The target was a DUF2218 domain-containing protein.

Target sequence (residues cited without a prefix): MKSTTHLLTNDGKRIAKRLVNHWKHKFEVQETEQDFKILMPTATITLAPETEQLNVAIDSQLDDHNHLEKVVLDHLNRMAQQEFQVEWQH

Starting antibody Fv (heavy chain H:, light chain L:, each numbered sequentially): VH: QVQLVQSGAEVKKPGASVKVSCKGSGYTSPDIWIHWVRQAPGQRLEWIGEINYNLKIGYYNQKFKGRVTLTVDISASTAYMELSSLRSEDTAVYYCARSEYSPEVYFGLEVWGQGTLVTVSS VL: DVVMTQSPLSLPVTPGEPASISCRSSQSLLNSDGYTFLNWYLQKPGQSPQLLIYGASNRFSGVPDRFSGSGSGTDFTLKISRVEAEDVGVYYCMQDFKRPYTFGQGTKVEIK

Modelled complex:
Amino acid sequence: MKSTTHLLTNDGKRIAKRLVNHWKHKFEVQETEQDFKILMPTATITLAPETEQLNVAIDSQLDDHNHLEKVVLDHLNRMAQQEFQVEWQH
Amino acid sequence: QVQLVQSGAEVKKPGASVKVSCKGSGYTSPDIWIHWVRQAPGQRLEWIGEINYNLKIGYYNQKFKGRVTLTVDISASTAYMELSSLRSEDTAVYYCARSEYSPEVYFGLEVWGQGTLVTVSS
Amino acid sequence: DVVMTQSPLSLPVTPGEPASISCRSSQSLLNSDGYTFLNWYLQKPGQSPQLLIYGASNRFSGVPDRFSGSGSGTDFTLKISRVEAEDVGVYYCMQDFKRPYTFGQGTKVEIK
């Protein structure tokens, strides 16, 4: 199951780097010129910053993708020190 | 003060399974890891595995070769460790312990349960 | 697996005396950001372990300042500047850098 959303922000690269740096001790992380990936045993999270938004994708093998969406958003809110309102696309 | 309360002592026969519970308060943070650590009589502490309470994603010490399952019940504020195919050498005190991560701080195992003695004897 | 080696394994002390415990890891515990994944725990008689030091040198909340940690890379030291009776127990170093996480053998500190 793949879930996607975006956060409206001019600070997407900093937010993505903060989450990646926070989780790199616990999970494998990858950086490309276009995005950051966080690799979990049953899911991959992709963070793709643009000038005015941060694109977020979750590719999960788990049946409970709504739970993972909530946890990822909660972490991004903490990294940004801001509460984002989002709609997830499936 | 945050505390972790574990289920009571267990006596098991070889080949059986045991499931130890670890109930905590303050499991509302979005970034909590529950670790399981055991201590056989007179021996050092041994790490069994960890589970992210919120993500329900776990990592295991391969020494246990798939005999360990870590789970979480968020509505009950409780983590579980199940150890199957018990052997006499699994006799130990089993601890749960909590670590909480924030964006710029890595703590060790900050809060420990009281321990659960599991005795495996024929 | 990362092997953690403590020295000494037994450390009798007189109250008010300083104590020093060594811990060595079989590989570096320092990550690319400069954080060192080395923790110290005290297990008092009949109790669960309790965190003393994290990140090699950071004192955990509520831990008396007579406890200090130092070291980097593979060599670490826990010092107690003046041992008190309540400090008896077994001290463990632990690495949480590479899975499986591992503990030292323990150092038993007792009043002679």
């Amino acid at each position: 199951m793949k879930s996607t959303t975006h956060l409206l922000t001019n600070d997407g690269k900093r937010i993505a780097k903060r989450l990646v740096n926070h989780w790199k001790h616990k999970f494998e992380v990858q950086e490309t010129e276009q995005d950051f990936k966080i690799l979990m045993p049953t899911a991959t999270i992709t963070l793709a910053p643009e000038t005015e938004q941060l694109n977020v994708a979750i590719d999960s093998q788990l049946d409970d993708h709504n739970h993972l969406e909530k946890v990822v958003l909660d972490h991004l809110n903490r990294m940004a020190q801001q509460e984002f309102q989002v709609e997830w696309q499936h | 003060q945050v505390q972790l309360v574990q289920s009571g002592a267990e006596v098991k026969k070889p080949g059986a399974s045991v499931k130890v519970s670890c109930k905590g308060s303050g499991y509302t943070s979005p970034d909590i890891w529950i670790h399981w650590v055991r201590q056989a009589p007179g021996q050092r502490l041994e790490w069994i595995g960890e589970i992210n309470y919120n993500l329900k994603i776990g990592y295991y010490n391969q020494k246990f070769k798939g005999r360990v399952t870590l789970t979480v019940d968020i509505s009950a504020s409780t983590a579980y460790m199940e150890l199957s195919s018990l052997r006499s050498e699994d006799t130990a005190v089993y601890y749960c312990a909590r670590s909480e991560y924030s964006p710029e701080v890595y703590f060790g195992l900050e809060v420990w349960g009281q321990g659960t003695l599991v005795t495996v004897s024929s | 697996d990362v092997v953690m080696t403590q020295s000494p394994l037994s450390l009798p002390v007189t109250p008010g005396e300083p104590a020093s415990i060594s811990c060595r890891s079989s590989q570096s515990l320092l990550n690319s950001d400069g954080y060192t994944f080395l923790n110290w725990y005290l297990q008092k008689p009949g109790q669960s372990p309790q965190l003393l030091i994290y990140g090699a040198s950071n004192r955990f909340s509520g831990v008396p300042d007579r406890f200090s940690g130092s070291g980097s890379g593979t060599d670490f030291t826990l010092k107690i500047s003046r041992v008190e009776a309540e400090d008896v127990g077994v001290y463990y170093c632990m690495q949480d850098f590479k899975r499986p996480y591992t503990f030292g053998q323990g150092t038993k500190v007792e009043i002679k």

All structures and effects reported here were computed from a model, and none was verified by measurement.

The first mutant combined H:p.Asp31Asn, H:p.Lys56Leu, H:p.Tyr59Gln and H:p.Tyr106Leu. In the starting design, the initial reference, H:Asp31 hydrogen-bonded to His22 and packed against His75, H:Lys56 grazed His67, H:Tyr59 covered Phe27 and Pro41, and H:Tyr106 met His25. Predicted affinity was far lower. No reliable pose emerged, so the loss could not be traced to particular contacts.

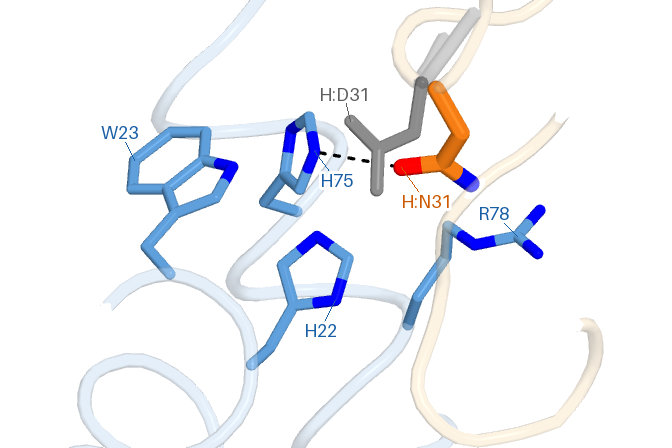
H:p.Asp31Asn near His22, Trp23, His75 and Arg78, with the old side chain gray, the new one orange and target residues blue. These views use one predicted model apiece and draw its polar contacts as dashes; only those that persist from model to model count as bonds in the text.

H:p.Pro30Lys replaced a CDR-H1 proline that rested against Arg78 and made a backbone hydrogen bond to His75. The substitution was predicted to impair binding. Lysine only brushed Arg78, and the salt bridge from L:Asp33 to Lys24 disappeared. Lost packing and polar contacts probably contributed.

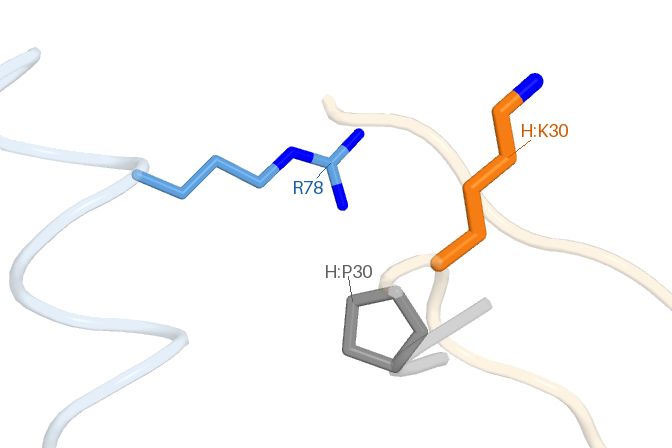
H:p.Pro30Lys beside Arg78, with the reference superposed on the mutant pose.

H:p.Pro30Leu was tested with H:p.Tyr59Asn, H:p.Tyr101Asp and L:p.Phe97Tyr. Besides the proline and tyrosine already described, these replaced H:Tyr101, which lay against His22, His25 and Lys26, and L:Phe97, which had no stable contact. The mutant scored below the reference. H:Leu30 packed against Asp74 and Arg78, but the other new residues hardly reached the target, suggesting that short polar groups could not replace the two tyrosine rings.

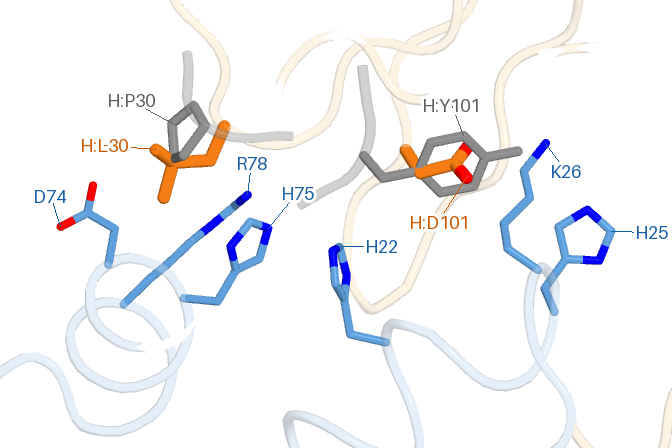
H:p.Pro30Leu and H:p.Tyr101Asp with His22, His25, Lys26, Asp74, His75 and Arg78.

Another mutant carried H:p.Pro30Arg, H:p.Asn54His, H:p.Pro103Phe and H:p.Tyr106Ile. H:Asn54 had touched Val71 and bonded through its backbone to His67, while H:Pro103 had contacted Met79. Predicted affinity was essentially unchanged. H:Phe103 and H:Ile106 preserved packing with Met79 and His25, respectively, H:His54 made only light contact, and H:Arg30 approached the like-charged Arg78. New packing of H:Asp31 against His22 may have offset any losses.

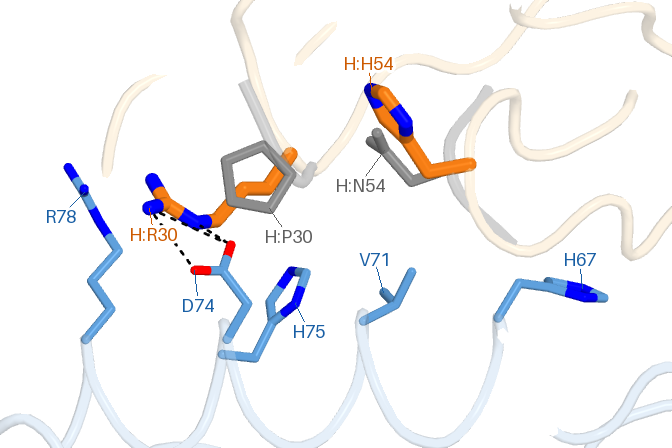
H:p.Pro30Arg and H:p.Asn54His with His67, Val71, Asp74, His75 and Arg78.

L:p.Arg99Trp removed a CDR-L3 arginine that hydrogen-bonded to the Lys26 backbone despite their like charges. This mutant was expected to be a weaker binder. Tryptophan packed against Lys26, but CDR-H2 lost contacts with Trp23 and Val71 amid other shifts. The rigid indole possibly disturbed the fit enough to outweigh any relief of repulsion.

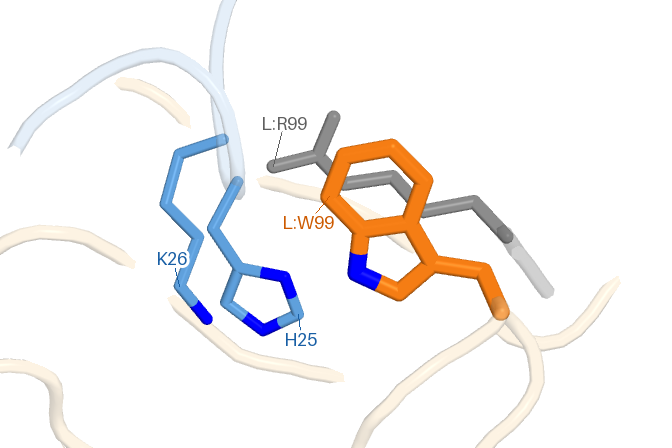
L:p.Arg99Trp beside His25 and Lys26.

H:p.Asp31Tyr, H:p.Asn54Ser, H:p.Pro103Trp and L:p.Arg99Asp together altered residues whose partners included His22, His67, Met79 and Lys26, respectively. The combination was computed to be highly unfavorable. The complex could not be modelled with confidence, leaving crowding by the two added aromatics as only a conjecture.

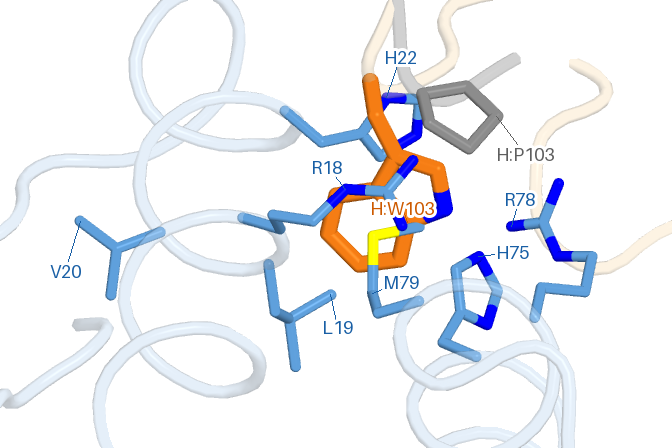
H:p.Pro103Trp overlaid on the reference pose, near His22, His75, Arg78 and Met79.

H:p.Asp31Ala and H:p.Leu55Val shortened the aspartate bonded to His22 and a CDR-H2 leucine nestled among Trp23, Phe27, Met40 and Val71. The pair scored far below the reference. No dependable pose was obtained; removal of a hydrogen-bond acceptor, underfilling of the hydrophobic pocket, or both could have been responsible.

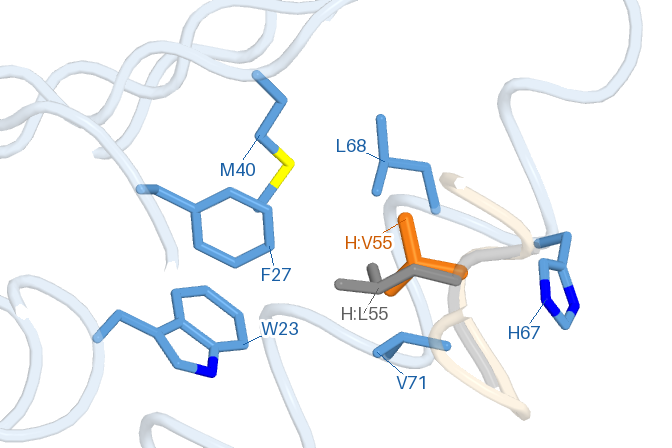
H:p.Leu55Val overlaid on the reference pose, among Trp23, Phe27, Met40 and Val71.

The next set comprised H:p.Asn54Gly, H:p.Ser102Ile, L:p.Phe37Leu and L:p.Phe97Val. H:Asn54 had engaged His67 and Val71, H:Ser102 had skimmed His22 and Arg78, and of the phenylalanines only L:Phe37 had packed against His25. Predicted affinity was lower. Glycine kept the backbone bond to His67 but lost Val71, the other new residues made no lasting contact, and H:Tyr101 left Lys26. Reduced packing was the likely cause.

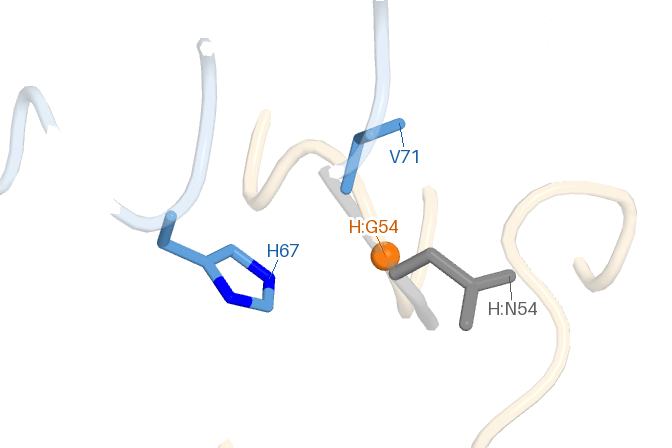
H:p.Asn54Gly beside His67 and Val71.

H:p.Leu55Trp alone enlarged the residue seated among Trp23, Phe27, Met40 and Val71. It was predicted to impair binding severely. The indole reached Ile45, Leu68 and Val72 but lost Phe27, and the Lys24 salt bridge broke, although H:Tyr101 gained a bond to His22. The pocket apparently accepted extra bulk only at a cost to the overall fit.

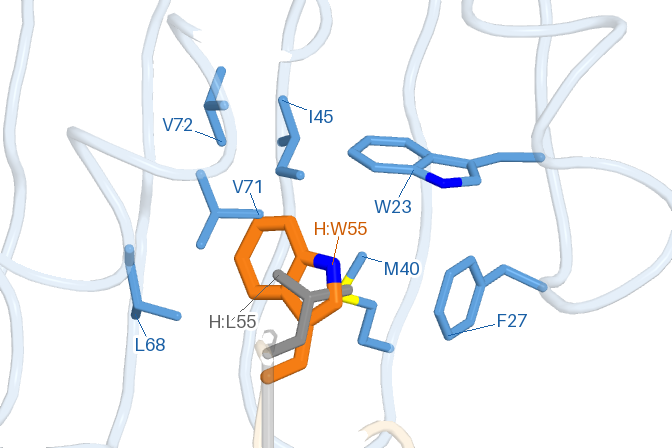
H:p.Leu55Trp among Trp23, Phe27, Met40, Ile45, Leu68, Val71 and Val72.

H:p.Asp31Glu, H:p.Gly58Arg, H:p.Tyr59Phe and L:p.Asp33Lys changed the aspartate at His22, a glycine grazing Pro41, the tyrosine over Phe27 and the salt-bridge partner of Lys24. A much weaker binder was expected. The pose was uncertain, though charge reversal opposite Lys24 was a plausible liability. Every mutant altered at H:Asp31 had now lacked a reliable pose, implicating that residue without isolating it.

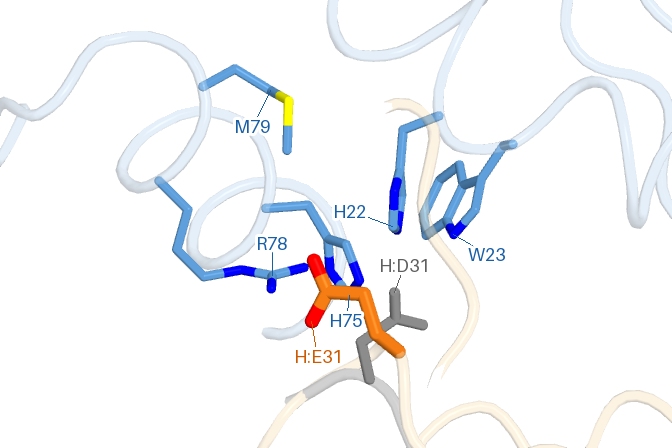
H:p.Asp31Glu overlaid on the reference pose, near His22, Trp23 and His75.

H:p.Pro30Ile was paired with H:p.Glu100Asp. The proline had contacted His75 and Arg78, whereas the glutamate had no persistent target partner. Predicted affinity was higher, and this mutant became the reference. Isoleucine spanned Asp74, His75 and Arg78. H:Asp100 stayed off the target, but neighboring H:Tyr101 gained hydrogen bonding to His22, while the Lys24 salt bridge was lost. Broader helix packing or a resettled CDR-H3 could have explained the gain.

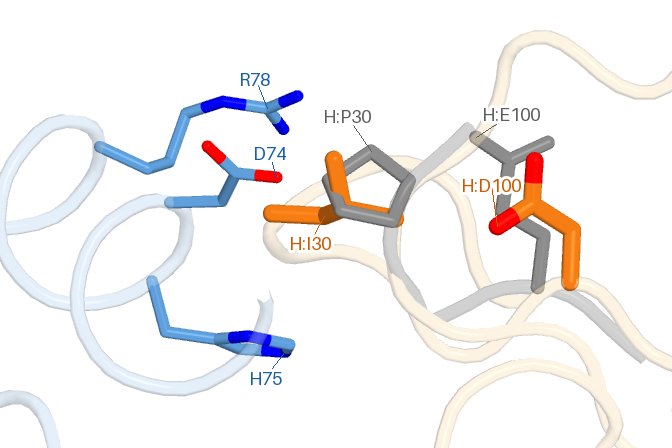
H:p.Pro30Ile and H:p.Glu100Asp with Asp74, His75 and Arg78.

On this background, H:p.Ile30His, H:p.Gly58Val, H:p.Tyr59Thr and L:p.Phe97Ser replaced the new isoleucine, two residues beside Pro41, and a phenylalanine now brushing His25. The set was computed to be unfavorable. H:His30 retained only Asp74, H:Val58 and H:Thr59 made no stable contact, and H:Leu55 lost Phe27. Thinner packing at both the helix and the loops was probably responsible.

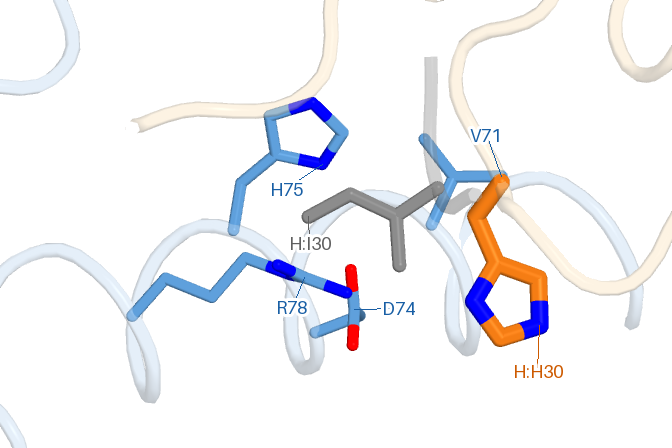
H:p.Ile30His with Val71, Asp74, His75 and Arg78.

H:p.Glu50Ile was combined with L:p.Ser32Arg, L:p.Arg99Lys and L:p.Tyr101Ala. H:Glu50 had formed a salt bridge with Lys26, L:Ser32 and L:Arg99 had hydrogen-bonded to Lys24 and Lys26, respectively, and L:Tyr101 had lightly touched His25 and Lys26. Predicted affinity was much lower. L:Lys99 kept the bond to the Lys26 backbone, but the salt bridge and the Lys24 bond vanished. Removing an acid and adding a base likely suited this lysine-rich surface poorly.

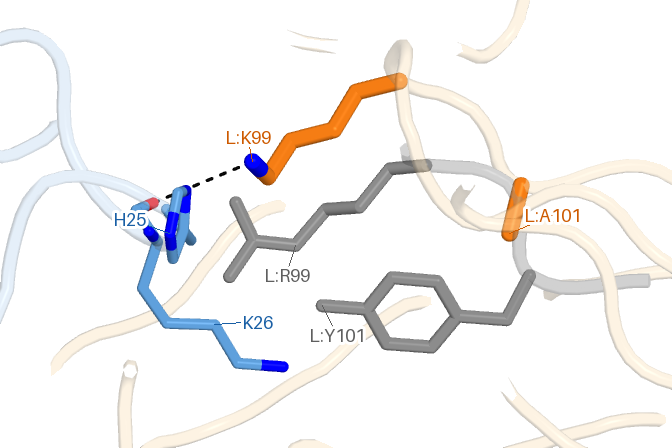
L:p.Arg99Lys and L:p.Tyr101Ala beside His25 and Lys26.

H:p.Lys56Arg exchanged a CDR-H2 lysine in marginal contact with Asp64 and His67. It was predicted to improve binding and was carried into the reference. Arginine packed against His67, and the H:Leu55 backbone gained a hydrogen bond to the same residue. With charge conserved, the broad, flat guanidinium group presumably offered a better packing surface.

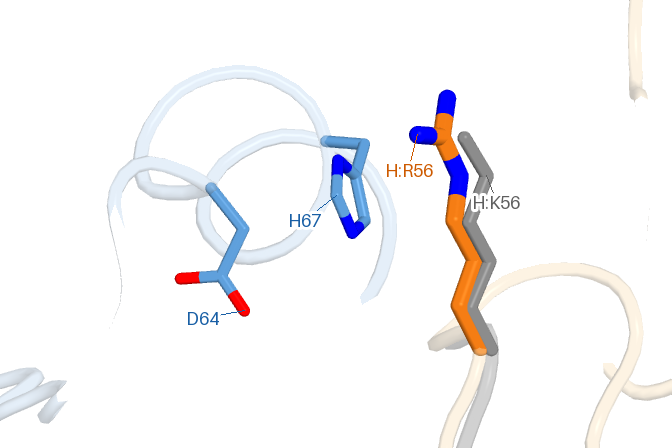
H:p.Lys56Arg beside Asp64 and His67.

H:p.Pro103Phe replaced a CDR-H3 proline that by then contacted His22, His75, Arg78 and Met79. The mutant scored about level with the reference and was not retained. Phenylalanine had no steady partner, and other contacts with His22 and His67 lapsed, while H:Tyr59 gained a bond to the Lys26 backbone. The contacts did not readily explain this tolerance.

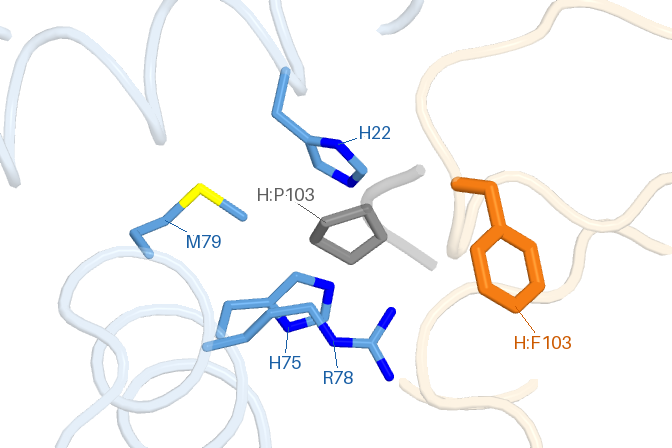
H:p.Pro103Phe with His22, His75, Arg78 and Met79.

H:p.Ile30Ala, H:p.Tyr59Phe, H:p.Tyr101Ala and L:p.Phe97Asp altered the isoleucine along His75, the ring over Phe27 and Pro41, the tyrosine spanning His22, His25 and Lys26, and a slight His25 contact. The mutant was expected to be a weaker binder. H:Phe59 preserved its packing, but both alanines scarcely reached the target and H:Asp31 lost His75, pointing to the truncations as likely causes.

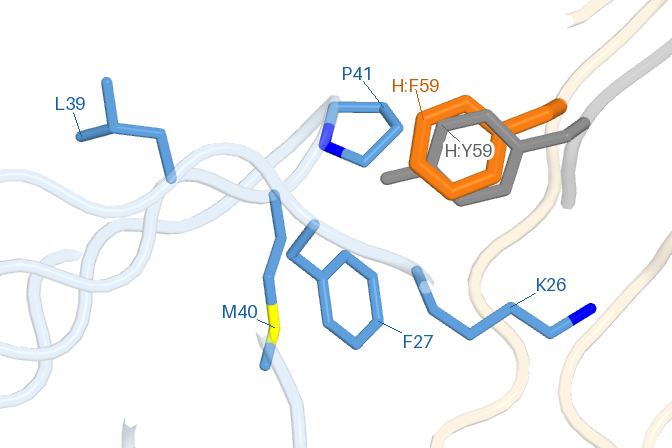
H:p.Tyr59Phe with Lys26, Phe27, Leu39, Met40 and Pro41.

H:p.Asn54Ala trimmed a residue that lay against Val71 in the current reference. The substitution was computed to be unfavorable. Alanine merely grazed His67 and Val71, and H:Tyr101 and L:Ser32 lost hydrogen bonds to His22 and Lys24, respectively. A methyl group seemed too small to brace this part of the interface.

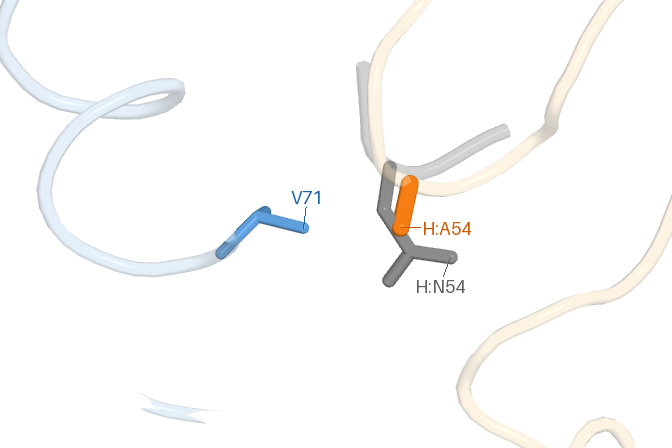
H:p.Asn54Ala beside Val71.

H:p.Asn54His was tested with H:p.Ile57Val, H:p.Ser99Gln and H:p.Val105Pro. The asparagine had touched Val71 and the isoleucine Met40 and Pro41; neither CDR-H3 residue had engaged the target steadily. The mutant scored above the reference and replaced it. H:His54 kept Val71, H:Val57 packed against Phe27 and Pro41, and H:Pro105 remained out of contact. H:Gln99 hydrogen-bonded to Lys26 and H:Tyr59 to its backbone, while H:Pro103 left Arg78 and Met79. Fuller coordination of Lys26 was a plausible reason, although no substitution was isolated.

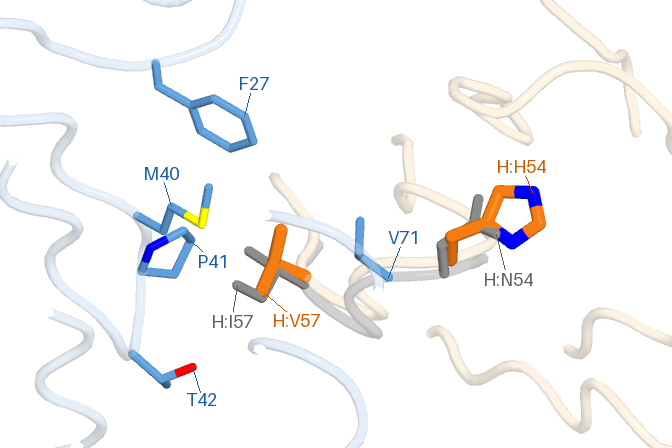
H:p.Ile57Val and H:p.Asn54His with Phe27, Met40, Pro41, Thr42 and Val71.

This mutant was the best design overall, with predicted affinity far higher than at the start. It carried H:p.Pro30Ile, H:p.Asn54His, H:p.Lys56Arg, H:p.Ile57Val, H:p.Ser99Gln, H:p.Glu100Asp and H:p.Val105Pro. Its interface was modelled with confidence and again included the Lys24 salt bridge.

Final sequence: VH: QVQLVQSGAEVKKPGASVKVSCKGSGYTSIDIWIHWVRQAPGQRLEWIGEINYHLRVGYYNQKFKGRVTLTVDISASTAYMELSSLRSEDTAVYYCARQDYSPEPYFGLEVWGQGTLVTVSS VL: DVVMTQSPLSLPVTPGEPASISCRSSQSLLNSDGYTFLNWYLQKPGQSPQLLIYGASNRFSGVPDRFSGSGSGTDFTLKISRVEAEDVGVYYCMQDFKRPYTFGQGTKVEIK

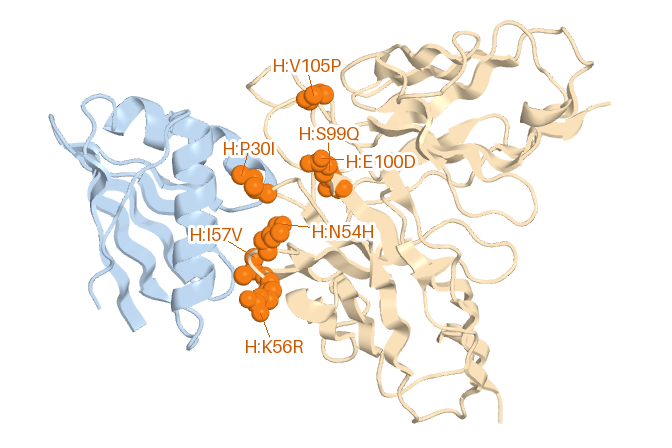
The final complex, with the target pale blue, the binder pale orange and side chains differing from the start as orange spheres.

Overall, the predictions favored a medium-sized hydrophobe, H:Leu55, in the pocket formed by Trp23, Phe27, Met40 and Val71. They favored aromatic rings nearby: H:Trp33 and H:Tyr59 on Phe27, H:Tyr101 on His22 and Lys26, and L:Phe37 on His25. The target lysines were best met by acids and hydrogen-bond partners, H:Glu50 and H:Gln99 at Lys26 and L:Asp33 and L:Ser32 at Lys24. Along the helix from His67 to Arg78, the preferred residues were a broad H:Arg56, a side chain reaching Val71 such as H:His54, and a branched H:Ile30, with H:Asp31 kept between His22 and His75.

Single substitutions argued against tryptophan in place of H:Leu55 or L:Arg99, lysine at H:30 and alanine at H:54. Less directly, the combined mutants suggested avoiding any change to H:Asp31, shrinking of the contacting aromatics, or added positive charge opposite Lys24 and Lys26.